Engineer: The surface our nanobody covers is a patch of strands and adjoining loops on a SPOR domain-containing protein from Planctomycetaceae.

Target: MFTFAVRLKQYQNDWYITVDGHRNAVHLRQKLQRKGLEGSRLQQLDGTSNYTFRIPQTSLATRVQLQKILRQHQQVRLLP

Starting binder: QVQLVETGGGLVQTGGSLRLSCKASGRTSSILVMGWFRQAPGKERDFVAKIRLPFDTTTYADSVKGRFTISRDNASNMVYLLMNNLKPEDTAVYYCAAAKDFFSPGTKPSEYDYWGQGTQVTVSS

The two are predicted to dock like this:
Amino acid sequence: MFTFAVRLKQYQNDWYITVDGHRNAVHLRQKLQRKGLEGSRLQQLDGTSNYTFRIPQTSLATRVQLQKILRQHQQVRLLP
Amino acid sequence: QVQLVETGGGLVQTGGSLRLSCKASGRTSSILVMGWFRQAPGKERDFVAKIRLPFDTTTYADSVKGRFTISRDNASNMVYLLMNNLKPEDTAVYYCAAAKDFFSPGTKPSEYDYWGQGTQVTVSS
């Protein structure tokens, strides 16, 4: 089973998610959106294979929901 | 409105070290990339280093890799450029720059929204 790396960090009122691979980023963002976690456009990081998007924290539950989805994803390797 | 103020320039001998500081003030919450550029007399403003928030991802010009380190202090809105093993060709006015949009910038000056007034670094033989 192939996995892909993901990093998650809060900055101000937004959650930033960096994903290895463009297709992986597109699909993960779509999955989160279907769960009510609206993400920004993707930004490629400086010619790397990493893509970042942000999700605003709209409630106290946003962090818990986001972390739960990422930890339960069969292909996501959530990095520290 | 964001204001950037550079400090720390000066005269230093070849092989020496210097640390530049950039203090950001004003509406800084929109800034997601900060960088350093330099301009030698008669030359264009060249990219030196940048740091992209919030993961503090750094990028360096090839000419400074291994010698220069960009960093920031979350608490103070400061960005630093530590310059080691300085050479005469590092002589330039150094500018701090910032961009507010998540979807910018690379290594071109036109991609940055805010600029400081610069600080002179002179590396003597």
């Amino acid at each position: 089973m192939f996995t892909f790396a993901v990093r998650l960090k809060q900055y101000q009122n937004d959650w930033y998610i960096t994903v290895d691979g463009h297709r992986n980023a597109v699909h993960l963002r779509q999955k989160l959106q279907r769960k009510g976690l609206e993400g920004s456009r993707l930004q490629q990081l400086d010619g790397t294979s990493n893509y970042t998007f942000r999700i605003p924290q709209t409630s106290l539950a946003t962090r818990v929901q986001l972390q739960k989805i990422l930890r339960q994803h069969q292909q996501v390797r959530l990095l520290p | 409105q964001v204001q950037l103020v550079e400090t720390g320039g000066g005269l230093v001998q070849t092989g020496g070290s210097l640390r530049l500081s950039c203090k950001a003030s004003g509406r800084t919450s929109s800034i997601l990339v900060m960088g350093w550029f330099r301009q030698a007399p008669g030359k264009e403003r060249d990219f030196v280093a940048k740091i992209r928030l919030p993961f503090d991802t750094t990028t360096y010009a090839d000419s400074v890799k291994g010698r220069f380190t960009i960093s920031r202090d979350n608490a103070s809105n400061m960005v630093y450029l530590l310059m080691n093993n300085l050479k005469p060709e590092d002589t330039a006015v150094y500018y701090c720059a910032a961009a507010k949009d998540f979807f910018s910038p690379g290594t071109k000056p036109s991609e940055y929204d805010y600029w400081g007034q610069g600080t002179q670094v002179t590396v003597s033989s």

Analyst: All structures and effects of substitutions here are computed, not measured. Numbering runs sequentially along each chain, without an antibody scheme. Initially, the binder's CDR1 meets the target's Tyr11 and Gln12, CDR2 stretches from Lys9 and Tyr16 to Asp46, and CDR3 lies near Gln43.

Engineer: With L32Y in CDR1, does the binder become less sticky?

Analyst: No, it is predicted to be about equally sticky. Leu32 packs against the target's Tyr11. Tyrosine keeps that contact, leans on Tyr16 and hydrogen-bonds to Gln12 and Tyr16, without evident benefit. The starting design remains the baseline.

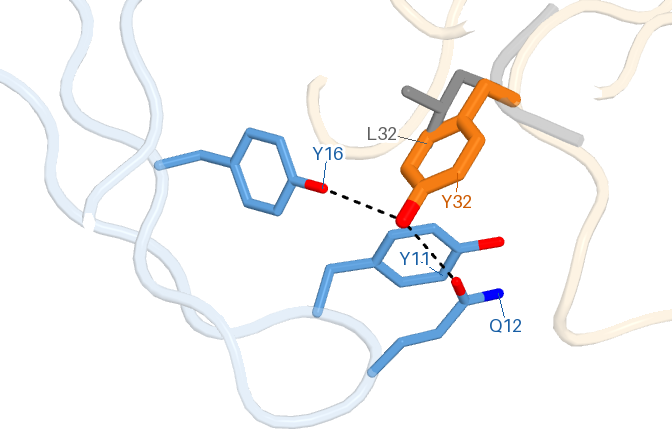
L32Y, with the old side chain gray, the new one orange, and target Tyr11, Gln12 and Tyr16 blue. Here and below, any dashes link polar atoms that lie close in one sampled model; the text counts only contacts that most of the models share.

Engineer: Does S29T/T57F/T107W, one substitution per CDR, retain, exceed or fall short of the baseline's binding?

Analyst: It far exceeds it in the prediction and becomes the baseline. Thr29 keeps a backbone hydrogen bond to the target's Gln12 and adds packing there. Neither replaced threonine has a steady contact, whereas Phe57 rests on the target's Leu45, Asp46 and Thr48, and Trp107 on Asp46. Covering that loop plausibly helps, though this step cannot apportion credit.

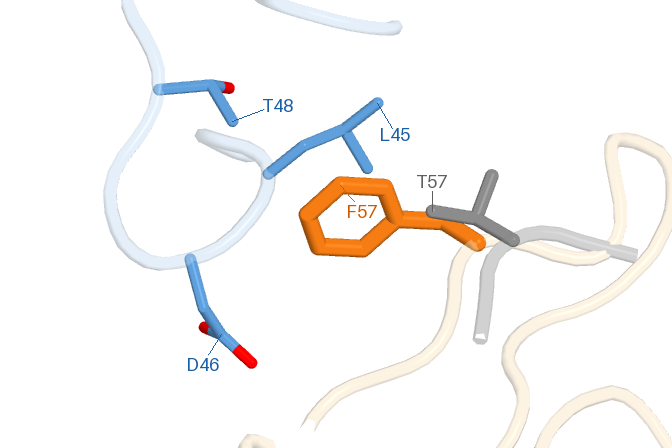
T57F with target Leu45, Asp46 and Thr48.

Engineer: Does P54S in CDR2 make a better binder?

Analyst: No, a far worse one is predicted. Pro54 sits against the target's Lys9, Tyr11 and Tyr16, with a backbone hydrogen bond to Lys9. With serine, no reliable pose emerges. Proline's rigid, nonpolar ring may both shape the loop and suit the tyrosines.

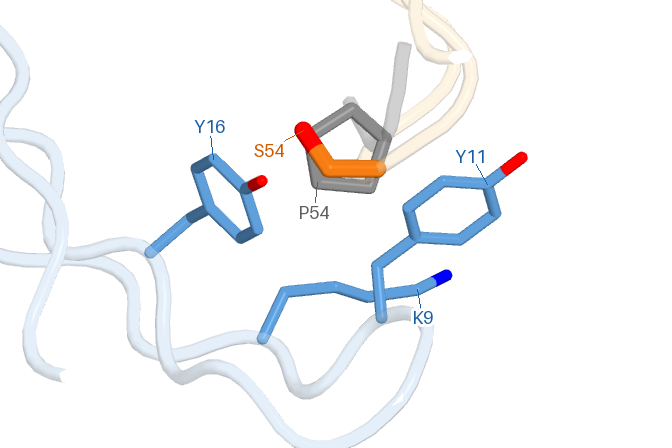
P54S with target Lys9, Tyr11 and Tyr16.

Engineer: Is F102N in CDR3 predicted to bind more strongly?

Analyst: No, it appears to bind more weakly. Phe102 spans the target's Tyr16, Gln43, Thr52 and Arg54, while asparagine only grazes Gln43. A small amide probably cannot replace that broad nonpolar face.

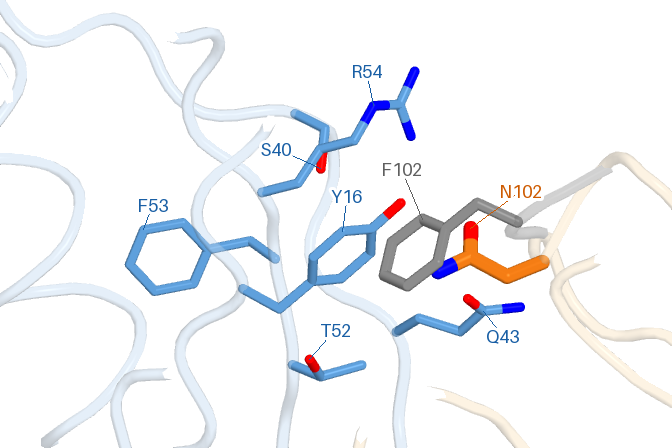
F102N with target Tyr16, Gln43, Thr52 and Arg54.

Engineer: Does F57T/F102P/W107T leave the binder less sticky?

Analyst: Yes, much less sticky by prediction, with no dependable placement. The aromatic rings covering the target's Leu45 to Thr48 loop and its Tyr16 and Gln43 patch disappear together, so none can be blamed alone.

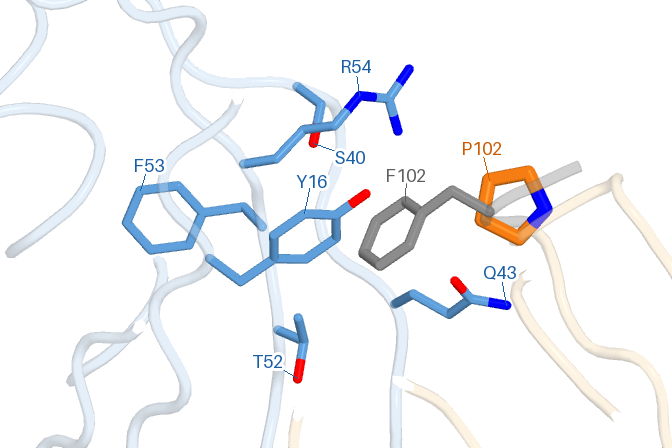
F102P with target Tyr16, Gln43, Thr52 and Arg54.

Engineer: How does F102I/F103Y/S104P in CDR3 compare with the baseline?

Analyst: Its predicted binding falls short. Ile102 merely brushes the target's Gln43 and Thr52. Tyr103 keeps phenylalanine's packing on Arg41 and Gln43, loses Ser40 and hydrogen-bonds to Arg41's backbone. Pro104, like serine, hardly reaches Gln43. The binder's Thr59 and Trp107 also release Asp46, so the cause may be spread out.

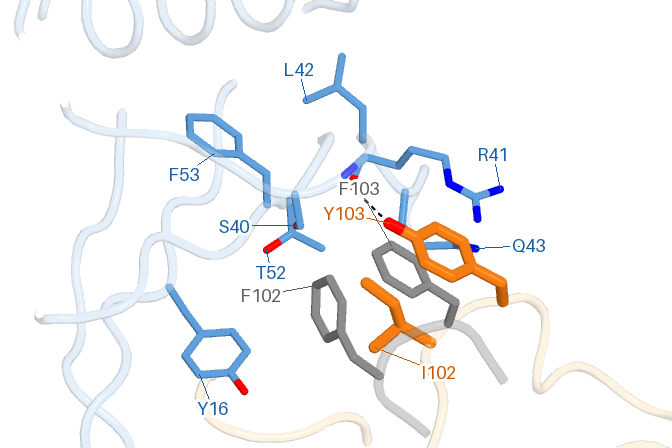
F102I/F103Y with target Tyr16, Arg41, Gln43 and Thr52.

Engineer: Is the binder better with R52S/F57R/F103D?

Analyst: No, it is predicted to be far worse, and its pose is uncertain. Arg52 only skims the target's Gln43 and Leu45 in the baseline, but both phenylalanines provide packing. Swapping them for charged groups may be costly, though the effects are inseparable.

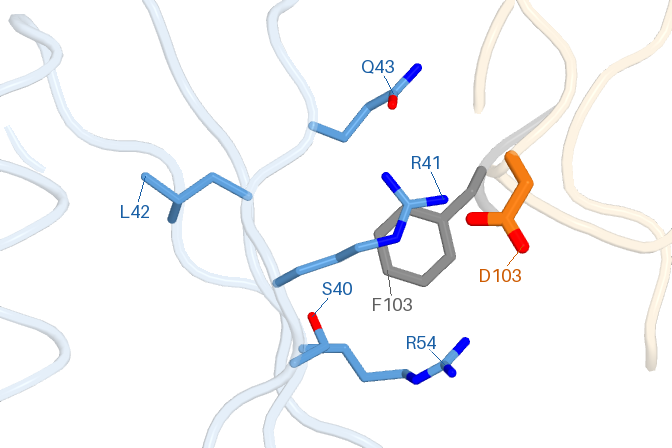
F103D laid onto the earlier design's pose, with target Ser40, Arg41 and Gln43.

Engineer: Should F102Y bind more strongly?

Analyst: No, weaker binding is expected. Tyrosine keeps only a glancing contact with the target's Gln43, and the binder's Phe55 leaves Thr18. Perhaps the added hydroxyl fits poorly, so aromatic character alone seems insufficient.

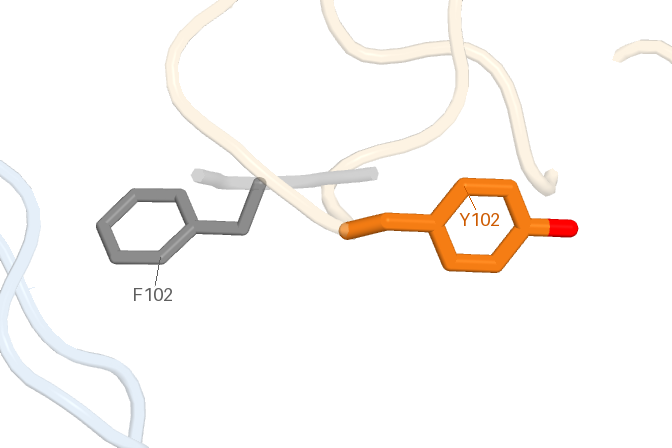
F102Y, with the old binder laid onto the new pose and no target residue close enough to draw.

Engineer: With T29S, does stickiness drop?

Analyst: No, the prediction is about level. Serine gives up threonine's hydrogen bond and packing with the target's Gln12, just skirting it and Tyr11. The binder's Arg52 and Phe102 gain hydrogen bonds to Gln43, while Phe57 loses Thr48. Thr29 stays, but seems unlikely to explain the earlier gain.

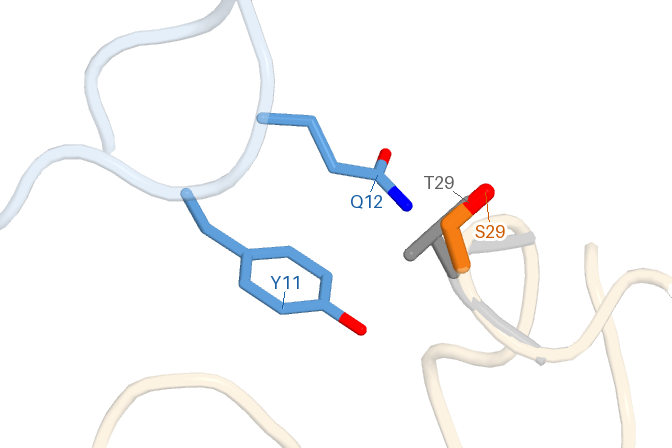
T29S with target Tyr11 and Gln12.

Engineer: Does L53T in CDR2 match, beat or trail the baseline?

Analyst: It trails far behind in predicted binding. Leu53 lies against the target's Tyr11, and threonine yields no trustworthy pose. That ring probably needs a longer, greasier partner.

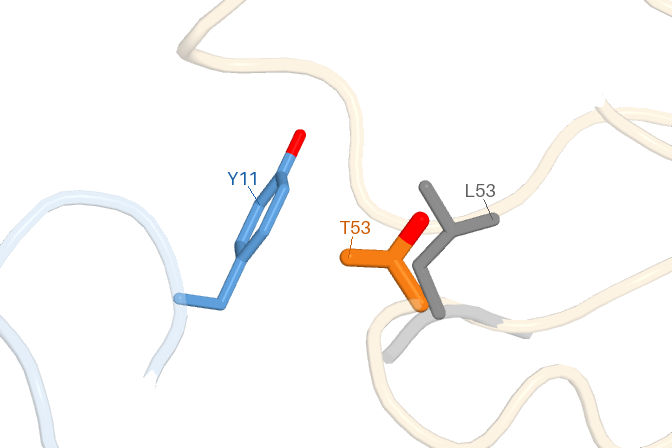
L53T with target Tyr11.

Engineer: Does P54V improve the binder?

Analyst: No, it is modelled as far worse, without a settled pose. Valine is nonpolar and near proline's size, so that alone seems inadequate beside the target's Lys9, Tyr11 and Tyr16.

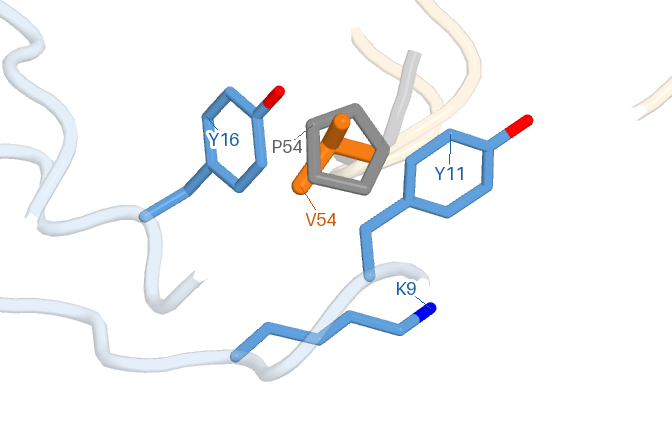
P54V with target Lys9, Tyr11 and Tyr16.

Engineer: Is F55T/F57L/F102S predicted to bind more tightly?

Analyst: No, far more weakly, with no convincing arrangement. Phe55 covers the target's Arg7, Leu8, Lys9, Tyr16 and Thr18. Shrinking it along with the other two rings probably removes too much packing, but no single substitution is isolated.

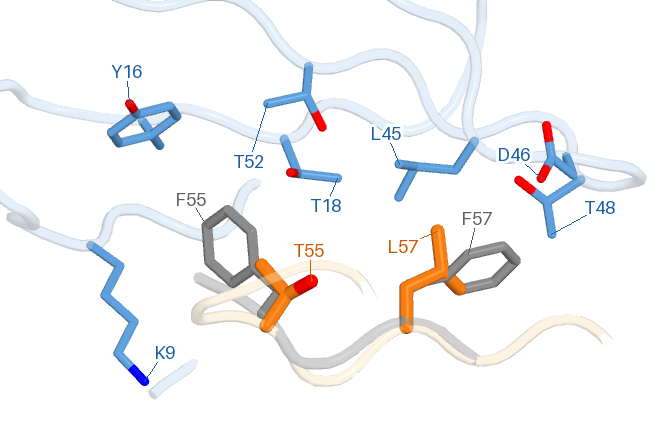
F55T/F57L laid onto the earlier design's pose, with target Lys9, Tyr16, Leu45 and Thr48.

Engineer: Does P54I make the binder less sticky?

Analyst: Yes, it is predicted to be less sticky, although isoleucine keeps proline's contacts with the target's Lys9, Tyr11 and Tyr16. Elsewhere contacts shuffle: the binder's Phe102 leaves Gln43, and Phe103 trades Arg41 for Thr52. The contacts do not explain why isoleucine fares better than valine.

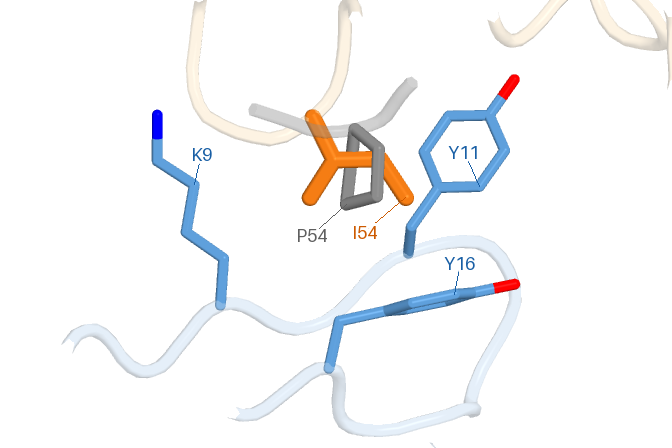
P54I with target Lys9, Tyr11 and Tyr16.

Engineer: Does F55W in CDR2 retain, exceed or fall short of the baseline's binding?

Analyst: It falls far short in the prediction, with no credible pose. Tryptophan may be too bulky for phenylalanine's place among the target's Lys9, Tyr16 and Thr18.

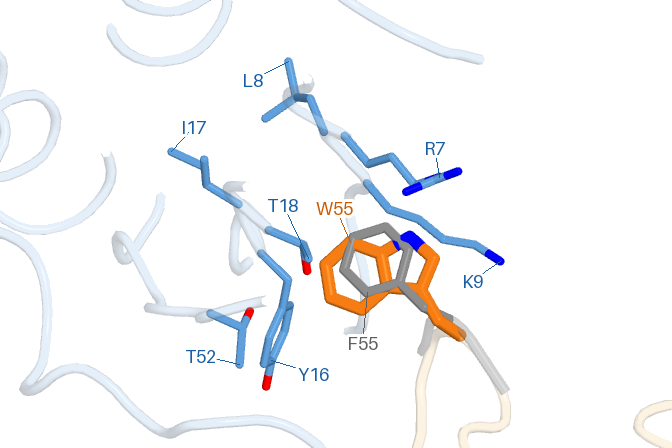
F55W with target Lys9, Tyr16 and Thr18.

Engineer: Does R52F in CDR2 give a better binder?

Analyst: Yes, by prediction, and it becomes the baseline. Where arginine makes only faint contact, phenylalanine nestles against the target's Tyr16, Leu45 and Thr52, a largely nonpolar spot that plausibly prefers a ring to a charge. The binder's Phe102 gains a backbone hydrogen bond to Gln43, while Pro54 loses Lys9.

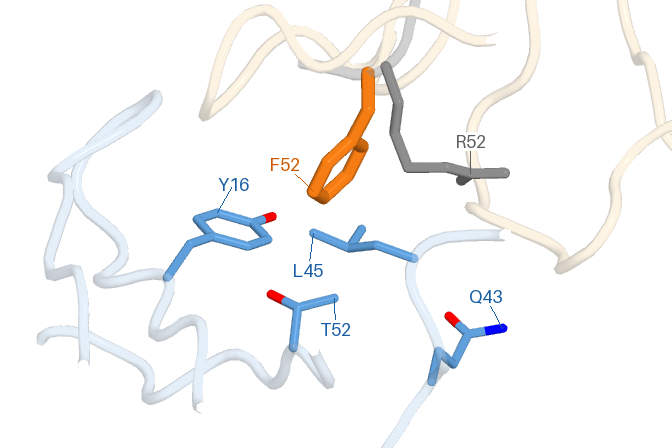
R52F with target Tyr16, Gln43, Leu45 and Thr52.

Engineer: Is F57T alone expected to bind more strongly?

Analyst: No, it appears to bind far more weakly. Phe57 covers the target's Leu45 and Thr48, whereas threonine scarcely reaches Leu45. This isolates the ring's value and suggests it contributed to the earlier triple substitution's gain.

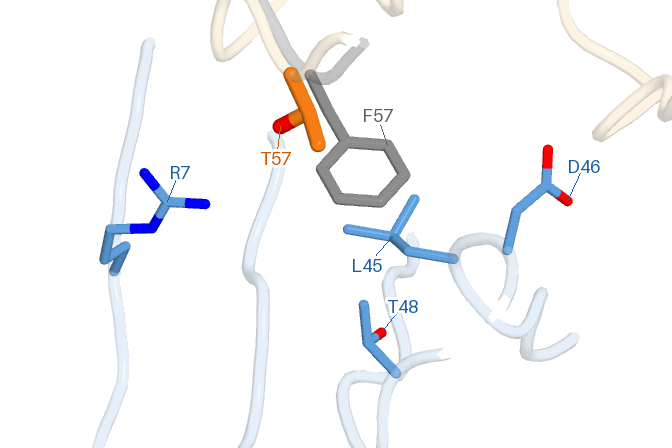
F57T with target Leu45, Asp46 and Thr48.

Engineer: With F55L, is the binder less sticky?

Analyst: No, it is predicted to be stickier, and it becomes the baseline. Phe55 contacts the target's Arg7, Lys9, Tyr16, Ile17 and Thr18. Leucine keeps Lys9 and takes over Leu45 and Thr52 from the binder's Phe52, while the binder's Asp56 gains a salt bridge to Lys9. A smaller nonpolar side chain may let CDR2 settle more comfortably.

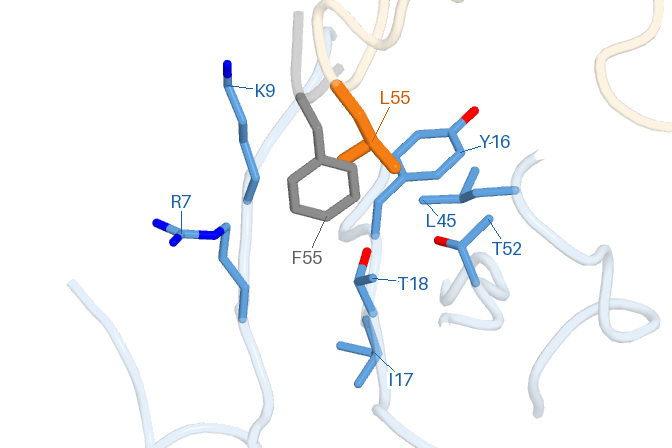
F55L with target Lys9, Tyr16, Leu45 and Thr52.

Engineer: Where does P54L stand against the baseline?

Analyst: Far short of it in predicted binding. Proline rests on the target's Tyr11 and Tyr16, and leucine leaves the pose unresolved. Every replacement tried loses ground, consistent with a need for proline's constrained backbone.

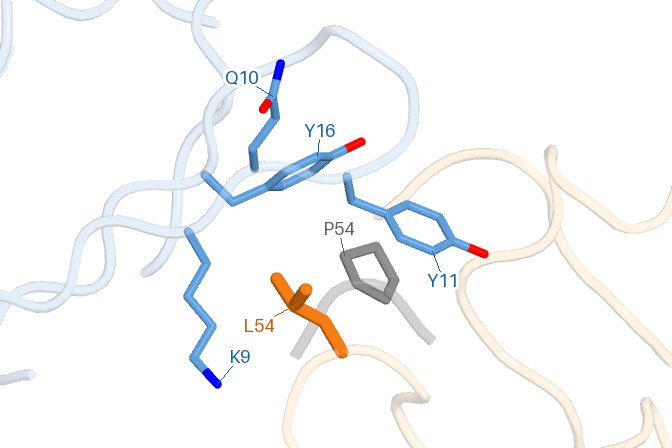
P54L with target Lys9, Tyr11 and Tyr16.

Engineer: Which design comes out best?

Analyst: The one carrying S29T/R52F/F55L/T57F/T107W. It is predicted to bind far better than the start, with moderate confidence in the interface.

Final binder: QVQLVETGGGLVQTGGSLRLSCKASGRTTSILVMGWFRQAPGKERDFVAKIFLPLDFTTYADSVKGRFTISRDNASNMVYLLMNNLKPEDTAVYYCAAAKDFFSPGWKPSEYDYWGQGTQVTVSS

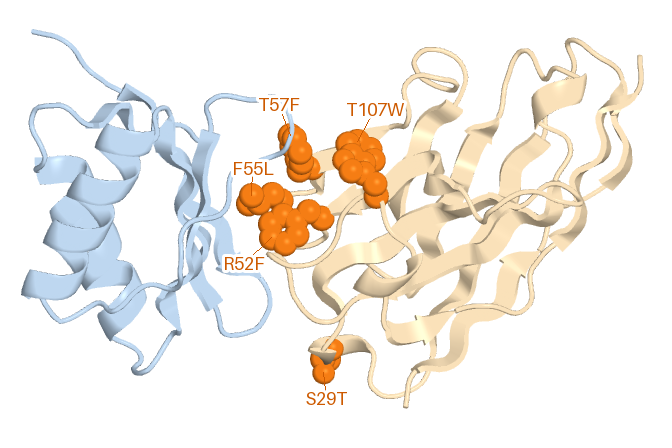
The whole final complex, with the target pale blue, the binder pale orange, and side chains differing from the start as orange spheres.

Engineer: What does this target want from a binder?

Analyst: The predictions favor a nonpolar CDR2: the binder's Phe52 on the target's Tyr16, Leu53 on Tyr11, Pro54 against both tyrosines, a medium-sized Leu55 by Lys9, Leu45 and Thr52, and Phe57 over Leu45, Asp46 and Thr48. In CDR3 they favor Phe102 against Gln43 and Thr52.

The binder's Lys50 and Asp56 form modelled salt bridges with the target's Asp46 and Lys9, and its Thr59 hydrogen-bonds to Asp46, though none is varied. Binder positions 29 and 32 tolerate the alternatives tried, and Trp107's own value is unproven. The predictions argue against replacing Pro54, placing threonine at 53 or 57, enlarging 55 to tryptophan, or putting asparagine or even tyrosine at 102.